# Antibody variants against a lipocalin-like domain-containing protein from Colwelliaceae

Target, the lipocalin-like domain-containing protein: MFHREQLIGNWHRSEHLENENFSEYAQLFADGTFMFTFYTYNLDGSLIEEISELGDWGLVGDIHFTITKEAVENQQVYAADMEDEDNYQAYKIIKIDANEFSYQHLLSGESFTLSKVLPSANQN

Starting antibody Fv, with heavy and light chains each numbered sequentially: VH: EVQLVQSGAEVKKPGESLKISCKGSGYLFNYFWIGWVRQMPGKGLEWMGDIYPGESEIYYSEKFKVQVTISADKSISTAYLQWSSLKASDTAMYYCAQIGSPILGQYDYWGQGTLVTVSS VL: DIVMTQTPLSLSVTPGQPASISCRSSQSVLNEFGRNSLHWYLQKPGQSPQLLIYEVSNRFEGVPDRFSGSGSGTDFTLKISRVEAEDVGVYYCMQAVQLPYTFGQGTKVEIK

Backbone model:
């Protein structure tokens, strides 16, 4: 049984691609809002792109869902198209503990694992 | 435009309390860490601590942990640095700054500074 | 604590000439996410610090391309290809990989 409080916090994942590297920083707030920031890097570590999404999240049983309502680019907020189905996502939680959050995207079947981010240097 | 506006300069005596402020605008205040940095007269920069206003999560430098309190009021987009009992050695410039990436911890934007002078 | 050591501590430069500032950390600044948390700031006379370079080599918005950063491991360098009068001030490197976050002692850049 999963509790909403387990999802609250800051989470990170990265992915190494053939021509670039990708990371996601996910902030899930107690008030049911989120911000996801996506970073794309050249292989030499220089930043290509940084885009953030804002919206609402929740938990029903083992299903974590998100509704993206805004995008942020260069500190400017743009309204999302609420008719676009891509702004509504649901995930089945596989595992969550103090250090790890794993889930499977219901529509694609793809699984992701995020690590808990602490503001101090986390030696773990 | 991101702006951090700090409260005005303070002249205090040892033993007095003080609370200085840092008001953020032009960005989503709750989603970004804010740090406090001290600069003693003629000296370099010292990290004091960071706060995540969205969840009121706070991390302190051990040097300052018992000397100051960091807080925030989300409803007015304001962070605070507070002393219960000032010492002459607290005379310094105090900056607030917004962390742009919590993964990297860089200070993207800085307040104008608050000069605190503590003398008898 | 990670000690950040800058050299030189003071630098007097003829206008239009290059400048180079070294920053050495006592330990690696590579964080748990594989990123080098090493940043550079400029504090102009009478002003707040301002971000110049983040993550070793990325220029912050509005920073002229005459500023560049490089390095790896524990050795990092900030270069100014052609120093201008507006570049006068104190330059600080900073690590944000381990608490307490720490700054270098600063390098004062002046025009001679």
């Amino acid at each position: 049984m999963f509790h909403r409080e387990q999802l609250i916090g800051n989470w990170h994942r990265s992915e190494h691609l053939e021509n670039e590297n990708f990371s996601e920083y996910a902030q899930l707030f107690a008030d049911g809002t989120f911000m996801f920031t996506f970073y794309t890097y050249n292989l030499d570590g220089s930043l290509i792109e940084e885009i953030s999404e804002l919206g609402d999240w929740g938990l029903v049983g083992d299903i974590h869902f998100t509704i993206t309502k805004e995008a942020v680019e260069n500190q400017q907020v743009y309204a999302a198209d609420m008719e676009d189905e891509d702004n509504y996502q649901a995930y089945k939680i596989i595992k969550i503990d103090a250090n790890e959050f794993s889930y499977q995207h219901l529509l694609s079947g793809e699984s992701f694992t995020l690590s808990k981010v602490l503001p101090s240097a986390n030696q773990n | 435009e991101v702006q951090l506006v700090q409260s005005g300069a303070e002249v205090k005596k040892p033993g007095e309390s003080l609370k200085i402020s840092c008001k953020g605008s032009g960005y989503l205040f709750n989603y970004f860490w804010i740090g406090w940095v001290r600069q003693m007269p003629g000296k370099g920069l010292e990290w004091m601590g960071d706060i995540y206003p969205g969840e009121s999560e706070i991390y302190y430098s051990e040097k300052f942990k018992v000397q100051v309190t960091i807080s925030a009021d989300k409803s007015i987009s304001t962070a605070y640095l507070q002393w219960s009992s000032l010492k002459a050695s607290d005379t310094a410039m105090y900056y607030c700054a917004q962390i742009g990436s919590p993964i990297l911890g860089q200070y993207d934007y800085w307040g104008q500074g608050t000069l605190v002078t503590v003398s008898s | 604590d990670i000690v950040m050591t800058q050299t030189p501590l003071s630098l007097s430069v003829t206008p239009g000439q290059p400048a180079s500032i070294s920053c050495r950390s006592s330990q690696s600044v590579l964080n748990e996410f594989g990123r080098n948390s090493l940043h550079w700031y400029l504090q102009k006379p009478g002003q707040s610090p301002q971000l110049l370079i983040y993550e070793v080599s990325n220029r912050f918005e509005g920073v002229p391309d005459r500023f560049s950063g490089s390095g790896s491991g524990t050795d990092f360098t900030l270069k100014i290809s052609r120093v201008e009068a507006e570049d006068v001030g104190v330059y600080y490197c900073m690590q944000a990989v381990q608490l307490p976050y720490t700054f270098g002692q600063g390098t004062k850049v002046e025009i001679k």

All structures and outcomes described here were predicted by computation, and none was measured.

1. The sequence containing heavy Y52F and light N58D was predicted to bind far more loosely than the starting design, which remained the incumbent. Heavy Tyr52, in CDR-H2, had hydrogen-bonded to target Asn10 and Gln27 and rested against Asn10 and Phe29, while light Asn58, in CDR-L2, had grazed target Gly45, Ser46 and Leu47. One substitution removed a hydroxyl and the other added a negative charge. The variant could not be placed reliably on the target, and neither change could be blamed alone.

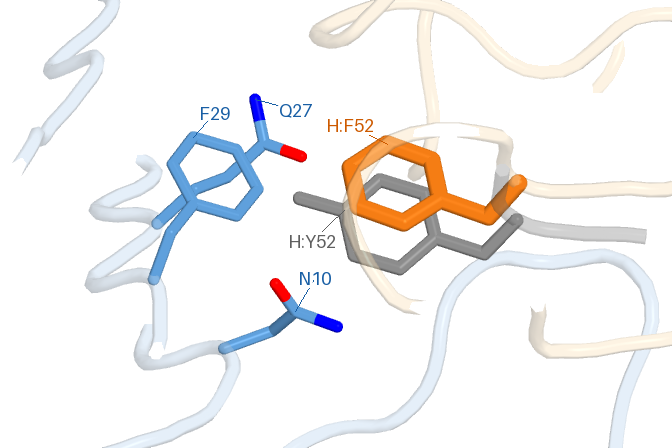
Heavy Y52F is shown with the old side chain in gray, the new one in orange, and target Asn10, Gln27 and Phe29 in blue. The close-ups each come from a single predicted structure, whose polar contacts are dashed; a bond that most other predictions lack is treated as absent in the text.

2. Judged against the incumbent, heavy L28A conferred greatly diminished predicted binding. The leucine, in CDR-H1, had lain against target Leu54, and the alanine variant found no dependable binding position. A methyl group was probably too short to preserve this hydrophobic contact.

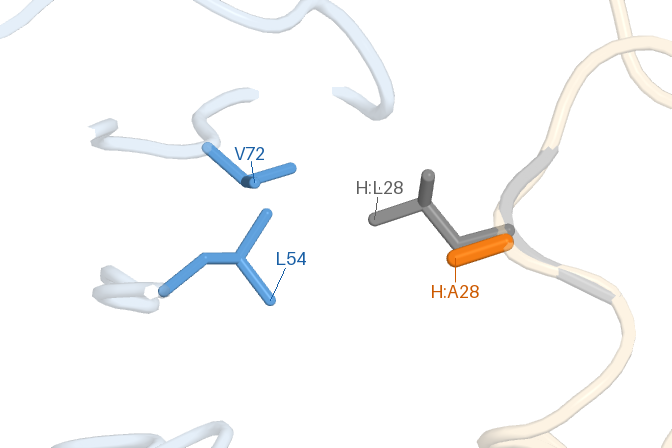
Heavy L28A is overlaid on the earlier design's pose, beside target Leu54 and Val72.

3. The heavy P102I variant was expected to bind far worse. The proline, in CDR-H3, had sat against target Tyr25, and its replacement left the complex ill defined. Isoleucine is also nonpolar, so the loss suggested a need for proline's compact ring or its restraint of the loop.

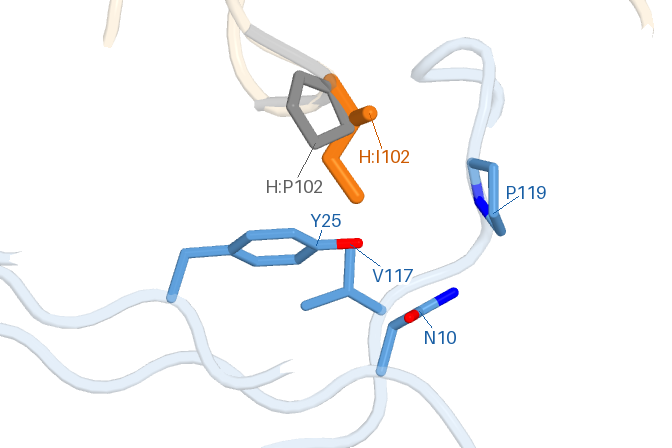
Heavy P102I is shown with target Asn10, Tyr25, Val117 and Pro119.

4. The sequence containing heavy Y31N and light E32D bound far more loosely in the prediction. Heavy Tyr31, in CDR-H1, had nestled among target Phe29, Met35 and Leu54, with a hydrogen bond to Thr33 and another from its backbone to Gln27. Light Glu32, in CDR-L1, had only brushed target Asn122. No trustworthy complex emerged. Loss of the aromatic ring seemed the likelier cause, although this design did not separate the substitutions.

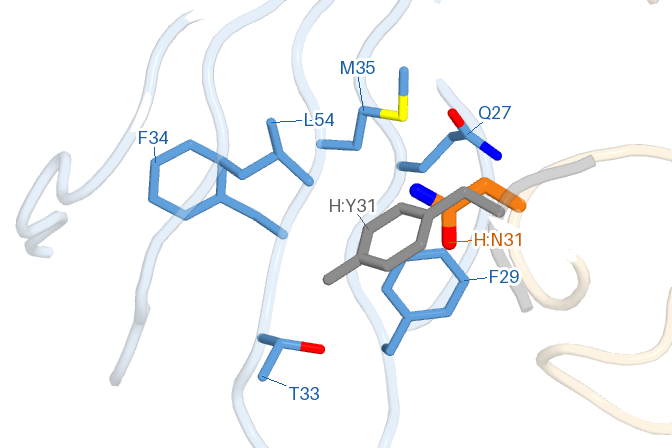
Heavy Y31N is shown among target Gln27, Phe29, Thr33, Met35 and Leu54.

5. Heavy I103L conferred essentially no change in computed binding and was not carried forward. The isoleucine, in CDR-H3, had touched target His12, Tyr25 and Val117. Leucine kept the first two and exchanged Val117 for Tyr39, while heavy Tyr52 lost its hold on target Asn10. The isomers apparently offered different contacts of similar worth.

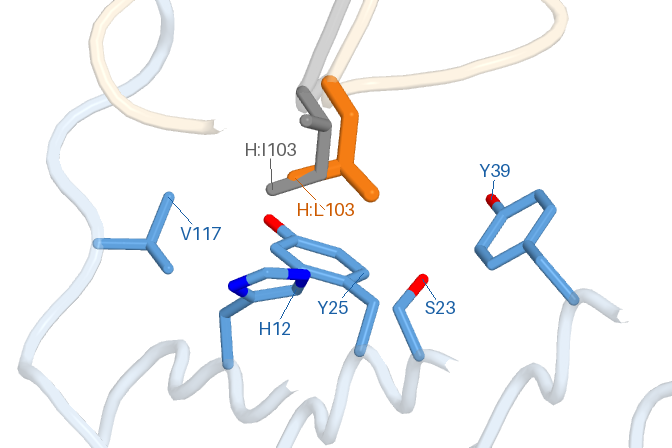
Heavy I103L is shown with target His12, Tyr25, Tyr39 and Val117.

6. The light V97T variant was predicted to bind far worse. The valine, in CDR-L3, had made only marginal contact with target Ala121, yet the variant had no reliable placement. The contacts did not explain so large a loss, though a hydroxyl in place of a methyl may have disturbed the antibody's own packing.

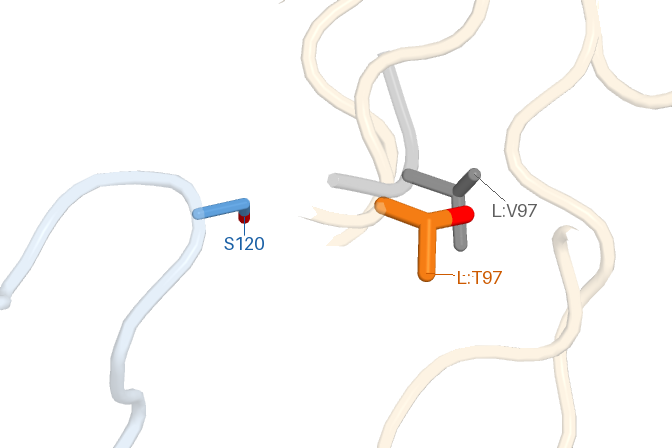
Light V97T is shown near target Ser120.

7. The sequence containing heavy Y31D was modelled as binding far more loosely, with its position on the target uncertain. This time the tyrosine was replaced alone. Aspartate is short and charged, and presumably could not stand in for a ring covering the nonpolar side chains of target Phe29, Met35 and Leu54. The result with the similarly small, polar asparagine in design 4 fitted that reading.

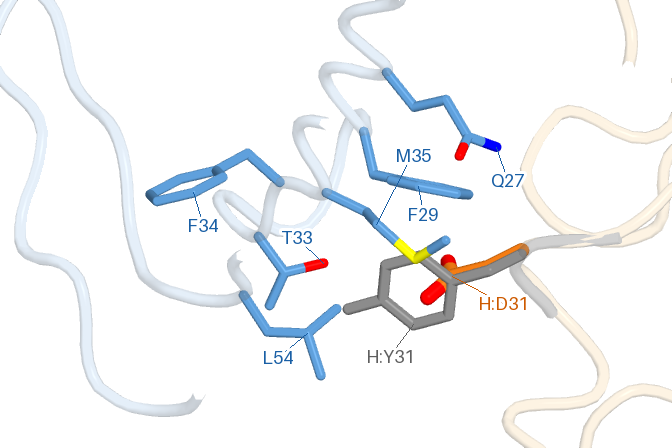
Heavy Y31D is overlaid on the earlier design's pose, among target Gln27, Phe29, Thr33, Met35 and Leu54.

8. Judged against the incumbent, heavy Y52I with heavy I103M conferred greatly improved predicted binding, and both were carried forward. Heavy Ile52 gave up the tyrosine's hydrogen bonds and merely skimmed target Gln27. Heavy Met103 left target His12 and Val117 to lie against Ser23, Tyr25 and Tyr39, with its backbone hydrogen-bonded to Tyr39. The antibody shifted, bringing heavy Leu28 to target Val77, light Phe33 to target Tyr25, and heavy Ser101 into a hydrogen bond with target Tyr39. Heavy Tyr31 lost its backbone bond, and heavy Trp33 and light Leu99 parted from target Pro119 and Ser120, respectively. Flexible, unbranched methionine plausibly suited the two target tyrosines, but this design alone could not apportion the credit.

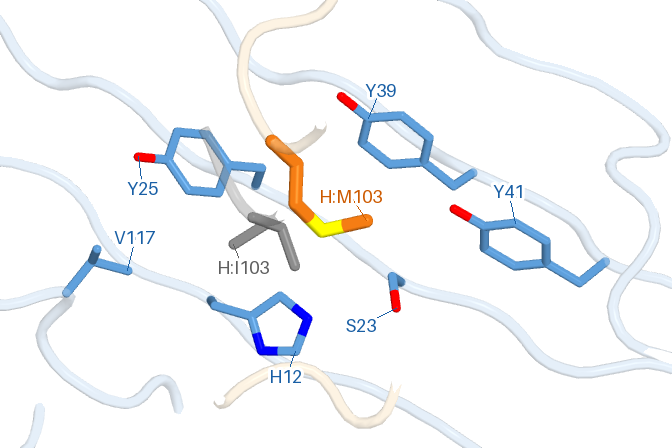
Heavy I103M is shown with target His12, Ser23, Tyr25, Tyr39 and Val117.

9. The light E55F variant was expected to bind far worse than the new incumbent. The glutamate, in CDR-L2, had just reached target Tyr41, whereas phenylalanine found no lasting partner. Contacts also vanished between heavy Met103 and target Ser23, light Phe33 and target Tyr25, and light Tyr54 and target Leu47. The bulky ring may have unsettled its neighbors while supplying nothing in return.

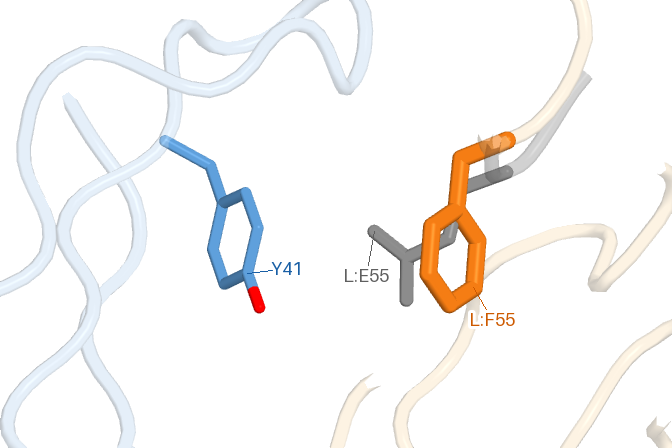
Light E55F is shown beside target Tyr41.

10. The sequence containing heavy M103I and light N58L was computed to bind far more loosely. Isoleucine touched target His12 and Tyr25 but lacked methionine's contacts with Ser23 and Tyr39. Leucine stayed against target Ser46 but could not make the asparagine's hydrogen bond to the backbone of Leu47. As the antibody moved, light Leu99 regained target Ser120, but light Phe33 left target Tyr25, and hydrogen bonds broke from heavy Ser101 to target Tyr39 and from light Arg35 to the target Gly45 backbone. Either substitution could have contributed.

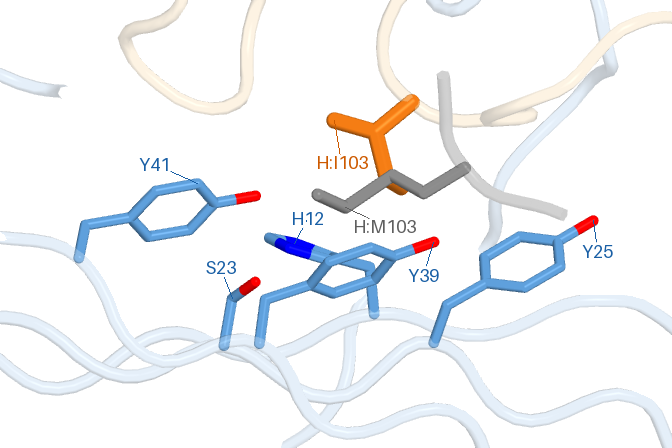
Heavy M103I is shown with target His12, Ser23, Tyr25 and Tyr39.

11. Heavy M103I alone conferred greatly diminished predicted binding, and no credible arrangement of the complex was found. This reversion isolated the methionine and showed that heavy Ile52 could not sustain the gain of design 8 without it. Isoleucine, shorter and branched near the backbone, probably could not span target Ser23, Tyr25 and Tyr39 in the same way.

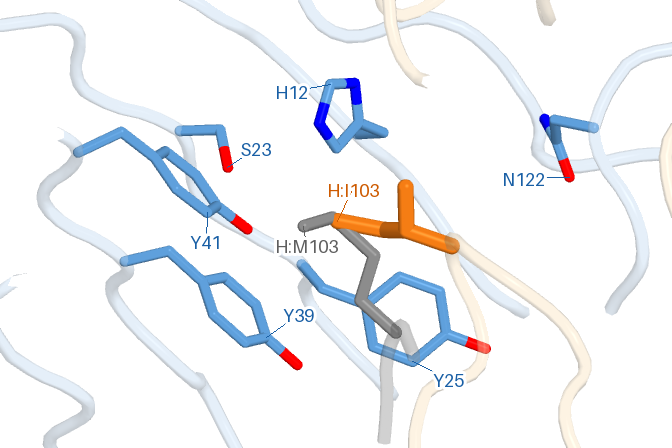
Heavy M103I is shown with target His12, Ser23, Tyr25, Tyr39 and Asn122.

12. The light S57L variant was predicted to bind better and became the incumbent. The serine, in CDR-L2, had made no persistent contact, whereas leucine reached target Ser46. Elsewhere, light Leu99 recovered its contact with target Ser120. The larger side chain probably extended the covered surface along a strand already held by light Tyr54 and Asn58.

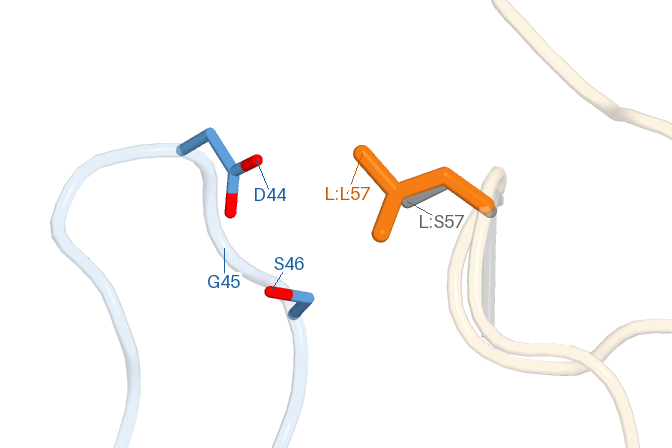
Light S57L is shown beside target Asp44, Gly45 and Ser46.

13. The sequence containing light Q98T bound about as tightly as the incumbent in the prediction and was not retained. The glutamine, in CDR-L3, had made glancing contact with target Asn122, and the shorter threonine had no consistent partner. That peripheral contact appeared to be worth little.

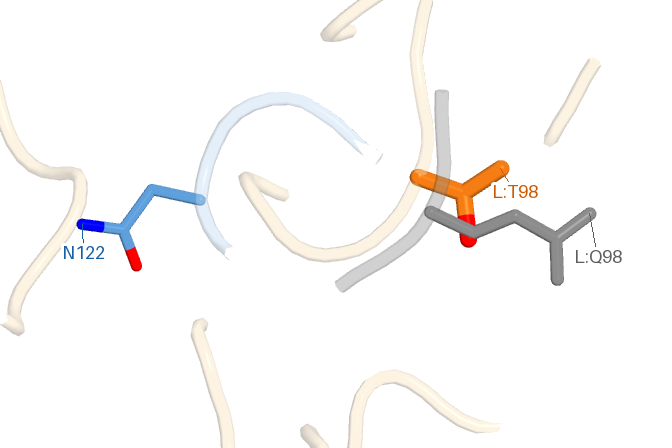
Light Q98T is shown near target Asn122.

14. Judged against the incumbent, heavy I52F conferred improved predicted binding and was carried forward. Where isoleucine had scarcely reached target Gln27, phenylalanine lay against Phe29, suggesting a favorable pairing of aromatic rings. Heavy Tyr27 gained contact with target Gln75, heavy Gln98 hydrogen-bonded to that same residue, and heavy Tyr31 bonded to target Thr33, although heavy Tyr59 left target Pro119. Phenylalanine had also occupied this position in design 1, so that loss may have reflected light N58D or the different setting before heavy Met103.

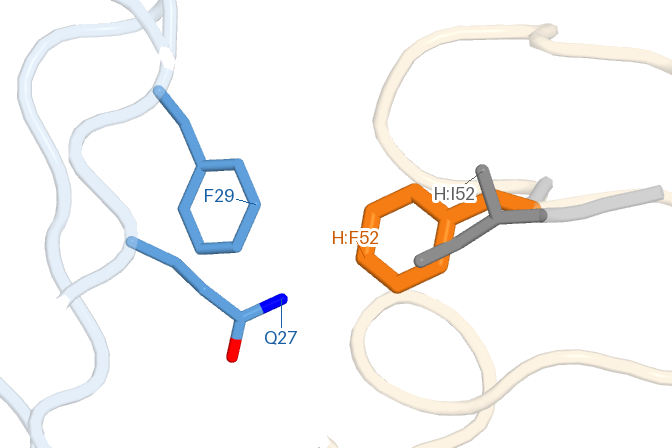
Heavy I52F is shown with target Gln27 and Phe29.

15. The variant with heavy Q98R and heavy M103I was expected to bind far worse. Arginine, in CDR-H3, preserved the hydrogen bond to target Gln75, but heavy Val2, Tyr27 and Gly100 all lost their contacts with that residue. Isoleucine retained only the packing against target Tyr39. Removing methionine had been costly by itself in design 11, so the arginine's share remained unknown.

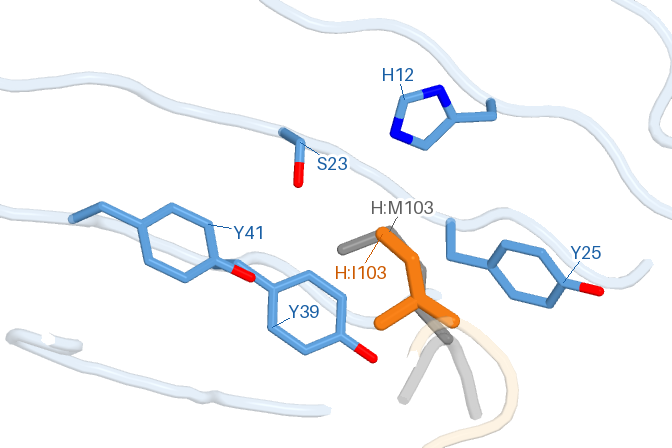
Heavy M103I is shown with target His12, Ser23, Tyr25, Tyr39 and Tyr41.

Design 14 was the best overall. It differed from the start by heavy Y52F, heavy I103M and light S57L, and was predicted to bind far better, with a confidently modelled interface.

Its sequence was: VH: EVQLVQSGAEVKKPGESLKISCKGSGYLFNYFWIGWVRQMPGKGLEWMGDIFPGESEIYYSEKFKVQVTISADKSISTAYLQWSSLKASDTAMYYCAQIGSPMLGQYDYWGQGTLVTVSS VL: DIVMTQTPLSLSVTPGQPASISCRSSQSVLNEFGRNSLHWYLQKPGQSPQLLIYEVLNRFEGVPDRFSGSGSGTDFTLKISRVEAEDVGVYYCMQAVQLPYTFGQGTKVEIK

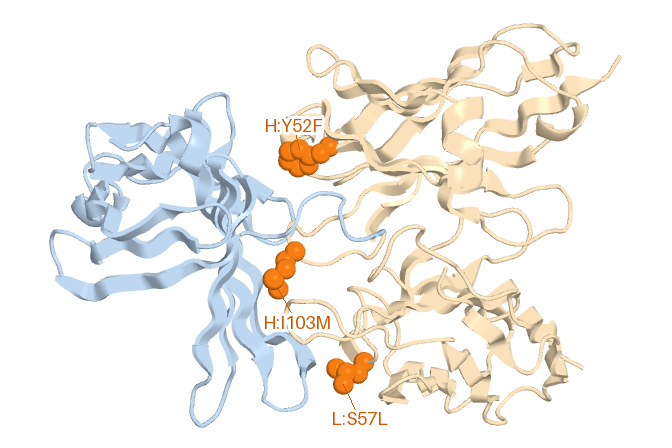
The final complex is shown with the target in pale blue, the antibody in pale orange, and the side chains that differ from the start as orange spheres.

The predictions favored large nonpolar and aromatic side chains over target Phe29, Met35 and Leu54, supplied by heavy Leu28, Tyr31, Phe32 and Phe52. At target Tyr25 and Tyr39 they favored rigid heavy Pro102 followed by long, flexible Met103, with a hydrogen bond from heavy Ser101. Along target Ser46 and Leu47 they preferred leucine to serine at light 57, beside a hydrogen-bonding light Asn58. The best design also surrounded target Gln75 with heavy Val2, Tyr27, Gln98 and Gly100.

The predictions disfavored shortening heavy Leu28, placing a small polar or charged residue at heavy 31, and replacing heavy Pro102 or Met103 with isoleucine. They also went against an aromatic ring at light 55 and threonine at light 97, where slight contact with the target did not make a position safe to change.